Mutating a minibinder against the YtzH-like protein

The target is the YtzH-like protein from Caldibacillus debilis.

Target sequence: MPLDHIHQMQLLKDLLEDHYSDAAGTVAEYEQIERTVKSLLADGSIDESFKAVLMDVYEYGQKGKNTNRPESHIQNHRERLAEWIGLLGQISE

Starting binder sequence: ESYWARVFILQEAIRPKRRKLPALRKKLDAIMVRAEKMIEIVEKTGSEEAKKELEEFLDEELEKN

This is the structural model for those sequences.
Amino acid sequence: MPLDHIHQMQLLKDLLEDHYSDAAGTVAEYEQIERTVKSLLADGSIDESFKAVLMDVYEYGQKGKNTNRPESHIQNHRERLAEWIGLLGQISE
Amino acid sequence: ESYWARVFILQEAIRPKRRKLPALRKKLDAIMVRAEKMIEIVEKTGSEEAKKELEEFLDEELEKN
Repeated sequence: MPLDHIHQMQLLKDLLEDHYSDAAGTVAEYEQIERTVKSLLADGSIDESFKAVLMDVYEYGQKGKNTNRPESHIQNHRERLAEWIGLLGQISE
Repeated sequence: ESYWARVFILQEAIRPKRRKLPALRKKLDAIMVRAEKMIEIVEKTGSEEAKKELEEFLDEELEKN
């Protein structure tokens, strides 16, 4: 896996961990999630099954950015956030 | 050199402050947004001016933290 991908996945993991722990996020943080996912997906070397997970994370960021109920958005995704955090940690180590 | 590694190090440096000081969360997020946008410009253009600006910004922000 390219070194830039590892660090981008670590950035993404930290953002999701903070959302999970704080039950709070900002528009800027959702936009960071979207940009990081877009960058990872633009490189064709990402595994197909992980690509599907990244597309779900992208949707999470996009909906979170546009929601007028950001705390509910995070709480509705808590189980998925925990799953994404675990996967990102396993791949980026 | 990996700009994403330096951006990750910057995020780790500001992360405890962002969590401890919620009033500053927006300001600290803006630092991260700027770093990522500068990387995007470097990647799209290859501009040596954009690279220099990015490196100076990251050096300054990492020294502050």

All structures and binding effects described here are computed predictions, not measurements.

Step 1. Arg18Tyr/Met32Leu makes predicted binding much weaker, so the starting binder remains the parent sequence. Binder Arg18, on helix 1, forms salt bridges with target Asp18 and Glu29, while Met32, on helix 2, only grazes target Leu11 and Gln32. The variant cannot be placed reliably on the target. Lost charge pairing is a plausible cause, but the two mutations are not separated.

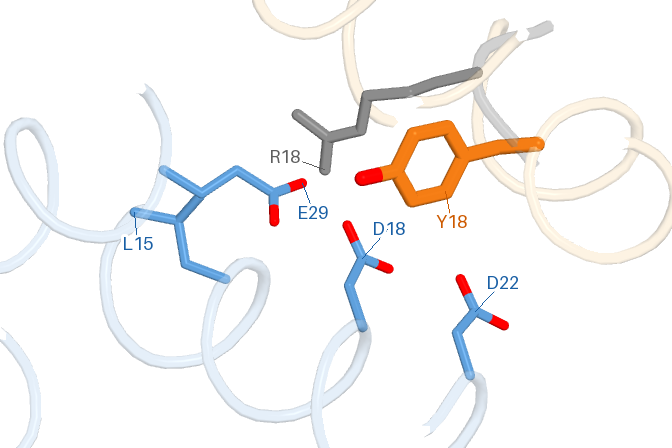
Arg18Tyr, with the old side chain gray, the new one orange, and target Leu15, Asp18, Asp22 and Glu29 blue. The close-ups each come from a single predicted structure, whose polar contacts are dashed; the text counts only contacts that most of the models share.

Step 2. With Glu12Asp/Arg15Tyr, predicted binding is far weaker. In the parent sequence, Arg15 of helix 1 pairs with an acidic cluster on the target: Asp14, Glu17 and Asp18. Tyrosine gives up that positive charge, while aspartate keeps a negative one at binder position 12, near target Asp14. No dependable bound arrangement emerges.

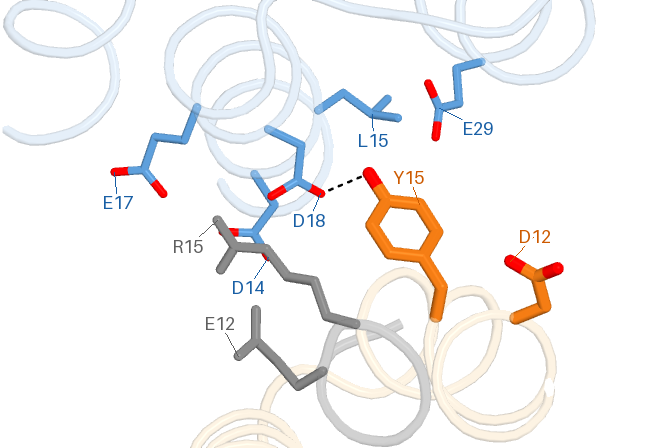
Glu12Asp/Arg15Tyr, with target residues including Asp14, Glu17 and Asp18.

Step 3. Arg15Tyr alone also leaves predicted binding much weaker, and the binder's placement uncertain. This mutation is therefore enough for a large loss, probably because a neutral aromatic ring cannot replace arginine's salt bridges to the acidic cluster.

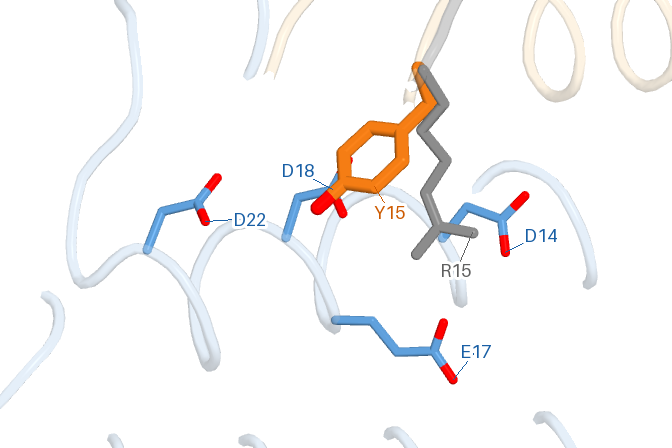
Arg15Tyr overlaid on the parent structure, beside target Asp14, Glu17, Asp18 and Asp22.

Step 4. Arg15Ile/Asp29Ser gives much weaker predicted binding, with no trustworthy model of the complex. Besides removing the arginine, it shortens binder Asp29 on helix 2, which hydrogen-bonds to target Thr26 and rests against target Ala28 and Glu29. Any relief of repulsion from that glutamate is apparently too small to compensate.

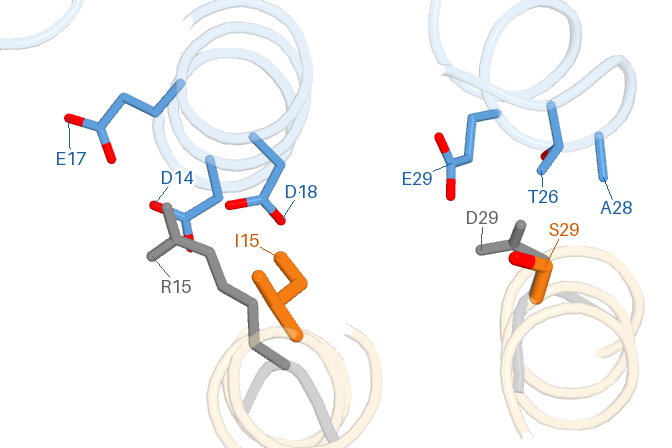
Arg15Ile/Asp29Ser overlaid on the parent structure, with target residues including Asp14, Asp18, Thr26 and Glu29.

Step 5. After Arg15Ala/Arg25Lys, predicted binding is far weaker. Binder Arg25, on helix 2, bridges to target Asp22 and Glu29 and reaches a target loop, hydrogen-bonding to the Ala24 backbone and leaning on Thr26. Lysine retains the charge but lacks arginine's branched, hydrogen-bonding tip. The new contacts are unresolved, and losing binder Arg15 could explain the result by itself.

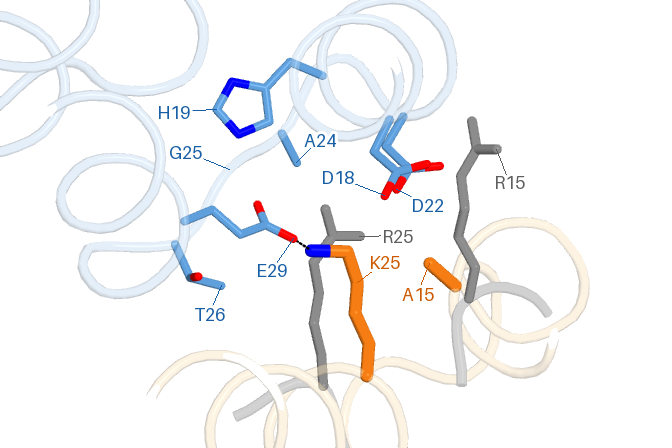
Arg15Ala/Arg25Lys, with target residues including Asp18, Asp22, Ala24, Thr26 and Glu29.

Step 6. Glu36Met makes predicted binding much stronger, and this variant becomes the parent sequence. On binder helix 2, the glutamate hydrogen-bonds to target Gln32 and forms a salt bridge with target Arg35. Methionine instead lies against both and reaches target Leu11. Elsewhere, binder Trp4 trades contact with target Asp4 for packing and a hydrogen bond at target Ser39, while binder Gln11 loses its hydrogen bonds. Extending the nonpolar packing around target Leu11 seems to outweigh the lost polar contacts.

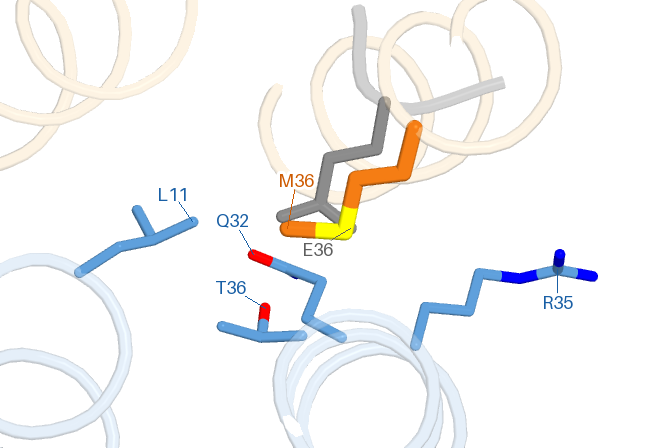
Glu36Met among target Leu11, Gln32, Arg35 and Thr36.

Step 7. Arg15Ser/Met32Tyr leads to far weaker predicted binding and is discarded. Serine is short and uncharged, a poor substitute at the acidic cluster, and tyrosine adds bulk where binder Met32 meets target Gln32. The complex cannot be modelled with confidence, and each mutation's share is unknown.

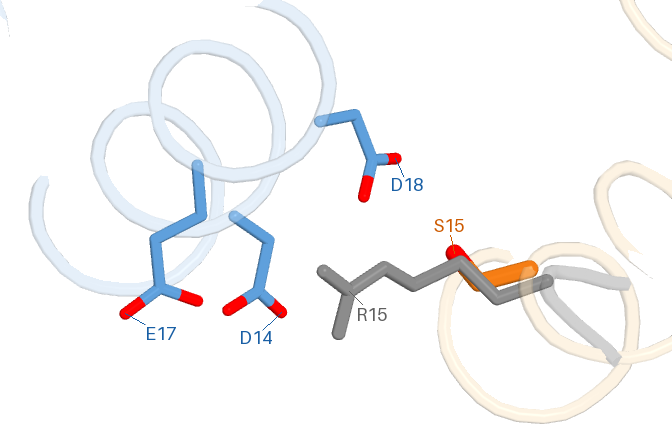
Arg15Ser overlaid on the parent structure, beside target Asp14, Glu17 and Asp18.

Step 8. With Ile9Glu/Glu12Gln, predicted binding is stronger, and both helix 1 mutations are carried forward. Binder position 9 has no persistent target contact before or after. At position 12, neutral glutamine just brushes target Asp14, removing a close pair of negative charges. Binder Gln11 now hydrogen-bonds to target Asp14 and the Leu11 backbone, and binder Arg18 gains a salt bridge to target Asp18. Reduced repulsion is a reasonable explanation, although neither mutation is tested alone.

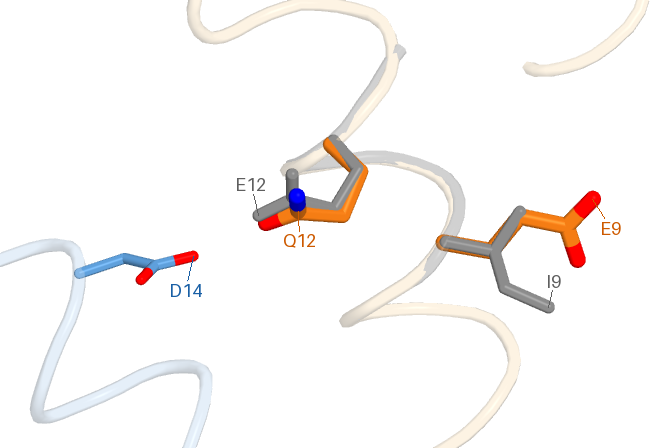
Ile9Glu/Glu12Gln, shown with target Asp14.

Step 9. Val7Leu/Leu21Ser yields stronger predicted binding and joins the parent sequence. On binder helix 1, Val7 scarcely reaches target Leu11, whereas the longer leucine settles against it. Binder position 21, in a loop, makes no lasting contact either way. Binder Trp4 also picks up target Thr36, while binder Arg19 stops packing against target Asp18. Fuller hydrophobic packing may be responsible, but the loop mutation could contribute.

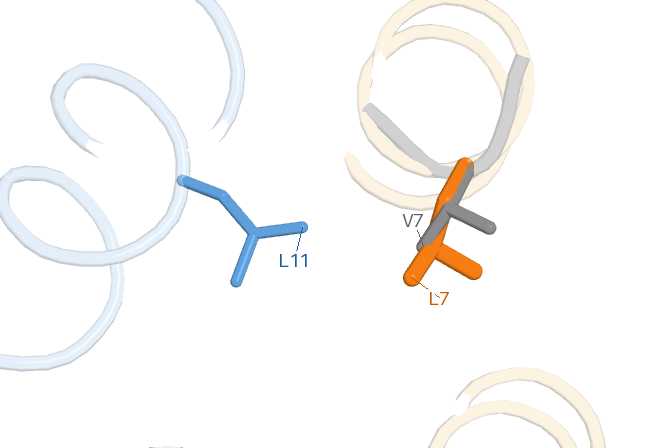
Val7Leu beside target Leu11.

Step 10. For Gln12Leu/Arg19Ser, predicted binding is weaker, and the parent sequence stands. Leucine at binder position 12 skims target Asp14, much as glutamine does. Serine loses the salt bridges that Arg19 makes from helix 1 to target Asp18 and Asp22, which may account for part of the decline. Binder Phe8 and Met36 also slip away from target His7 and Leu11, respectively.

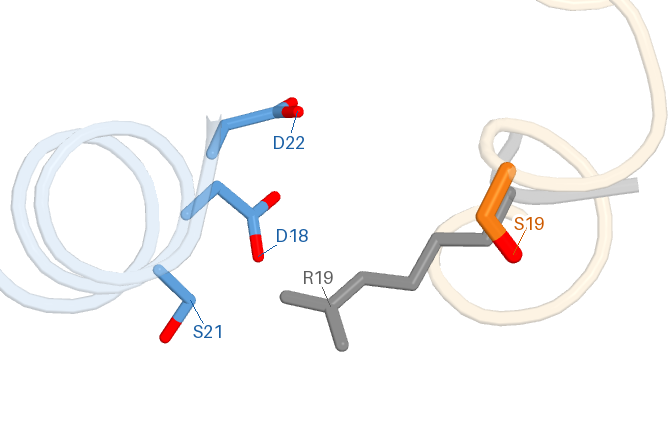
Arg19Ser, with target Asp18, Ser21 and Asp22.

Step 11. Ala5Ile/Met36Asp makes predicted binding much weaker, leaving no credible bound structure. Isoleucine may crowd target His7, against which the small binder Ala5 fits. Aspartate puts a short, charged side chain where binder Met36 covers target Leu11, Gln32 and Arg35. This agrees with the preference for methionine over an acid in step 6, though either mutation could be costly.

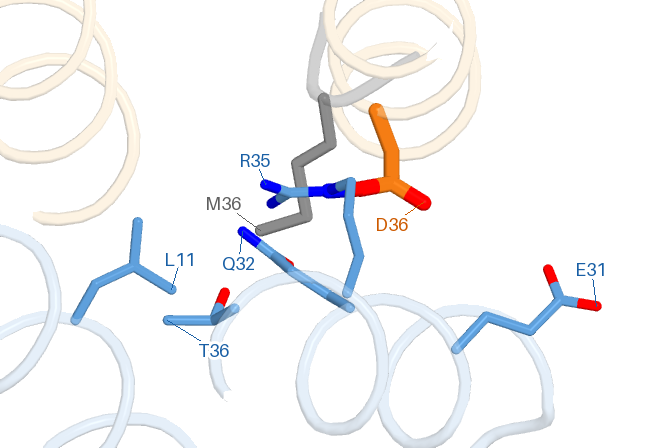
Met36Asp, with target Leu11, Glu31, Gln32, Arg35 and Thr36.

Step 12. Under Arg25Asn/Glu40Pro, predicted binding becomes far weaker. Binder Asn25 offers only a hydrogen bond to target Glu29 in place of arginine's salt bridges and loop contacts. Binder Pro40 loses the glutamate's packing and salt bridge with target Arg35 and, lacking a backbone NH, may also distort helix 2. Both changes plausibly matter.

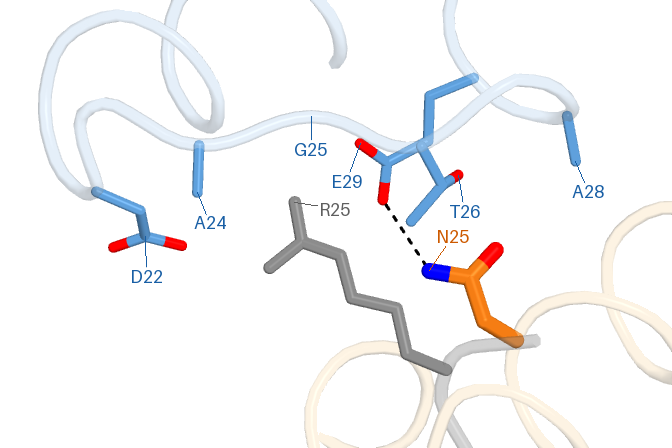
Arg25Asn, with target residues including Asp22, Ala24, Thr26 and Glu29.

Step 13. Glu43Trp leaves predicted binding essentially unchanged and is not kept. The glutamate, on binder helix 2, has no stable target partner, and tryptophan only brushes target Ala42. Binder Ser2 and Trp4 gain contacts with target Asp4, without evident benefit. Position 43 seems too peripheral for a large ring to help.

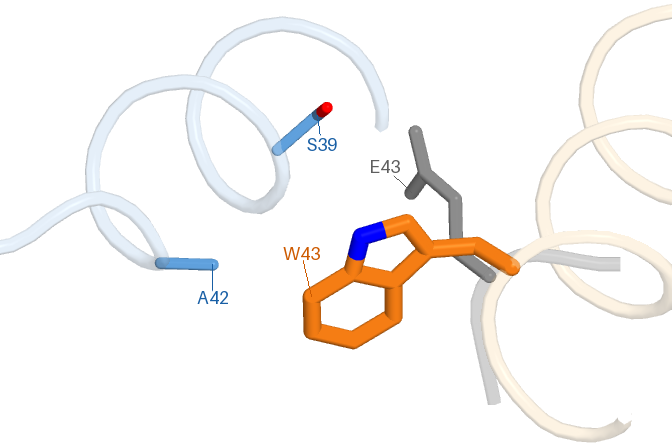
Glu43Trp near target Ser39 and Ala42.

Step 14. Gln11Tyr/Arg18Leu results in much weaker predicted binding. Binder Tyr11 lies against target Leu11 and Asp14 and hydrogen-bonds to target Asp18, but gives up glutamine's hydrogen bonds to the first two. Binder Leu18 makes no consistent contact, so the salt bridges to target Asp18 and Glu29 vanish, and binder Arg15 loses its bridge to target Glu17. As in step 1, removal of Arg18 is a suspected cause, but is not isolated.

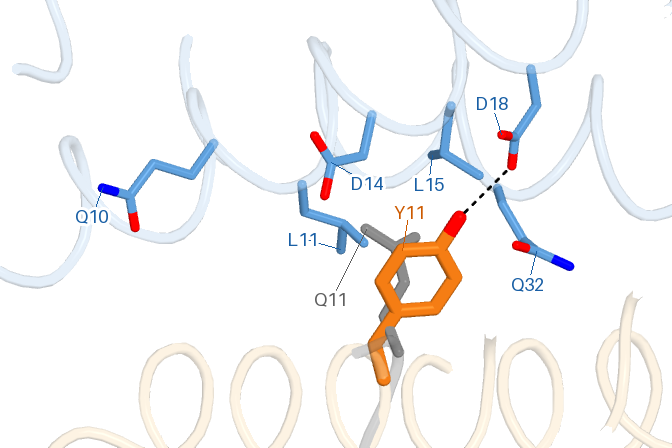
Gln11Tyr, with target residues including Leu11, Asp14 and Asp18.

Step 15. With Arg15Ile alone, predicted binding is weaker. Isoleucine still touches target Asp14, but the hydrogen bond to its backbone and the salt bridges to the acidic cluster are gone. Binder Gln11 and Arg19 also lose their links to target Asp14 and Asp22, respectively. Packing apparently cannot stand in for charge here. The drop is milder than in step 4, which has a different parent sequence and a second mutation.

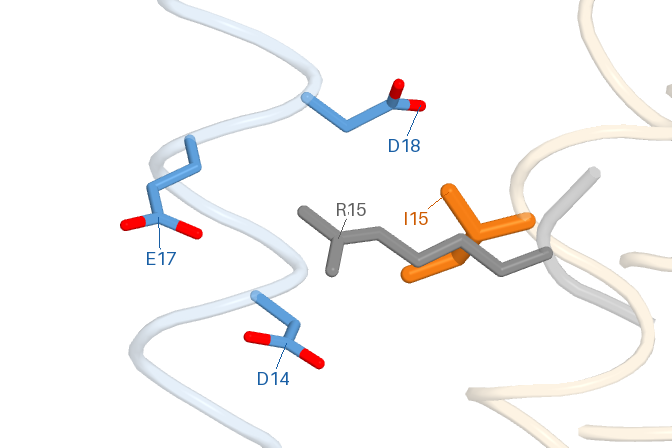
Arg15Ile beside target Asp14, Glu17 and Asp18.

Step 16. Arg15Met/Arg19Met makes predicted binding far weaker, and the binder finds no well-defined position. Methionine is long and flexible like arginine but neutral, which suggests that reach alone does not satisfy target Asp14, Glu17, Asp18 and Asp22.

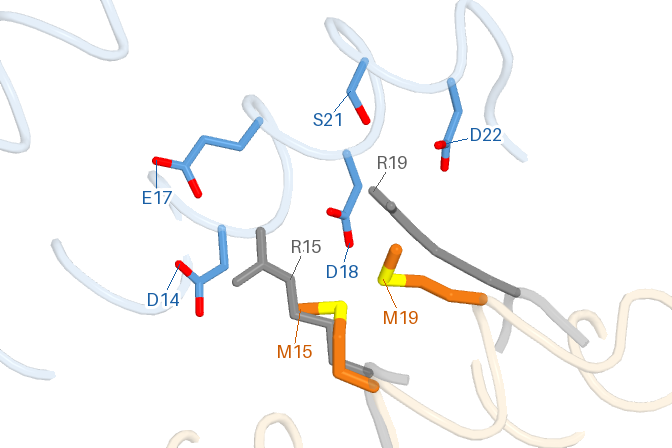
Arg15Met/Arg19Met overlaid on the parent structure, with target Asp14, Glu17, Asp18, Ser21 and Asp22.

The best design overall comes from step 9 and carries Val7Leu/Ile9Glu/Glu12Gln/Leu21Ser/Glu36Met. Its predicted binding is much stronger than the starting binder's, and its interface is modelled with confidence.

Final binder sequence: ESYWARLFELQQAIRPKRRKSPALRKKLDAIMVRAMKMIEIVEKTGSEEAKKELEEFLDEELEKN

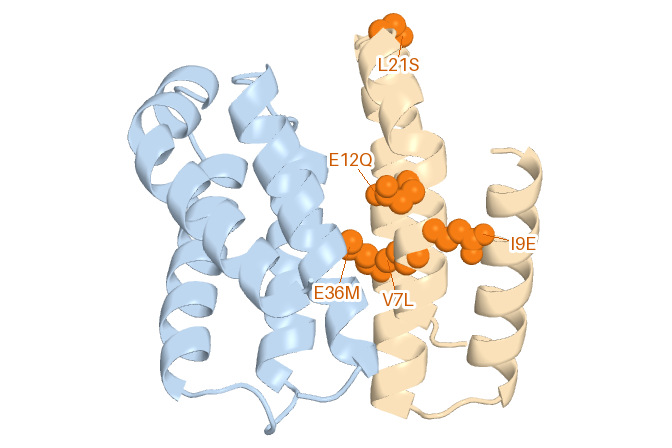
The final complex, with the target pale blue, the binder pale orange, and side chains that differ from the start as orange spheres.

Against this target, the predictions favor arginines at binder positions 15, 18, 19 and 25, facing the acidic surface of target Asp14, Glu17, Asp18, Asp22 and Glu29. The evidence is firmest for Arg15, since the others change only in paired mutations. Nearby, the predictions favor neutral, polar glutamines at binder positions 11 and 12, also on paired evidence.

They also favor nonpolar side chains around target Leu11, supplied by binder Trp4, Leu7, Phe8 and Met36, with Met36 the only gain traced to a single mutation. Binder Ala5, Asp29, Met32, Val33, Lys37 and Glu40 complete the modelled interface, though their individual worth is untested. The changes to avoid, by these predictions, are neutralizing the arginines and placing an acid at position 36, and more tentatively an acid at 12 or a proline within helix 2.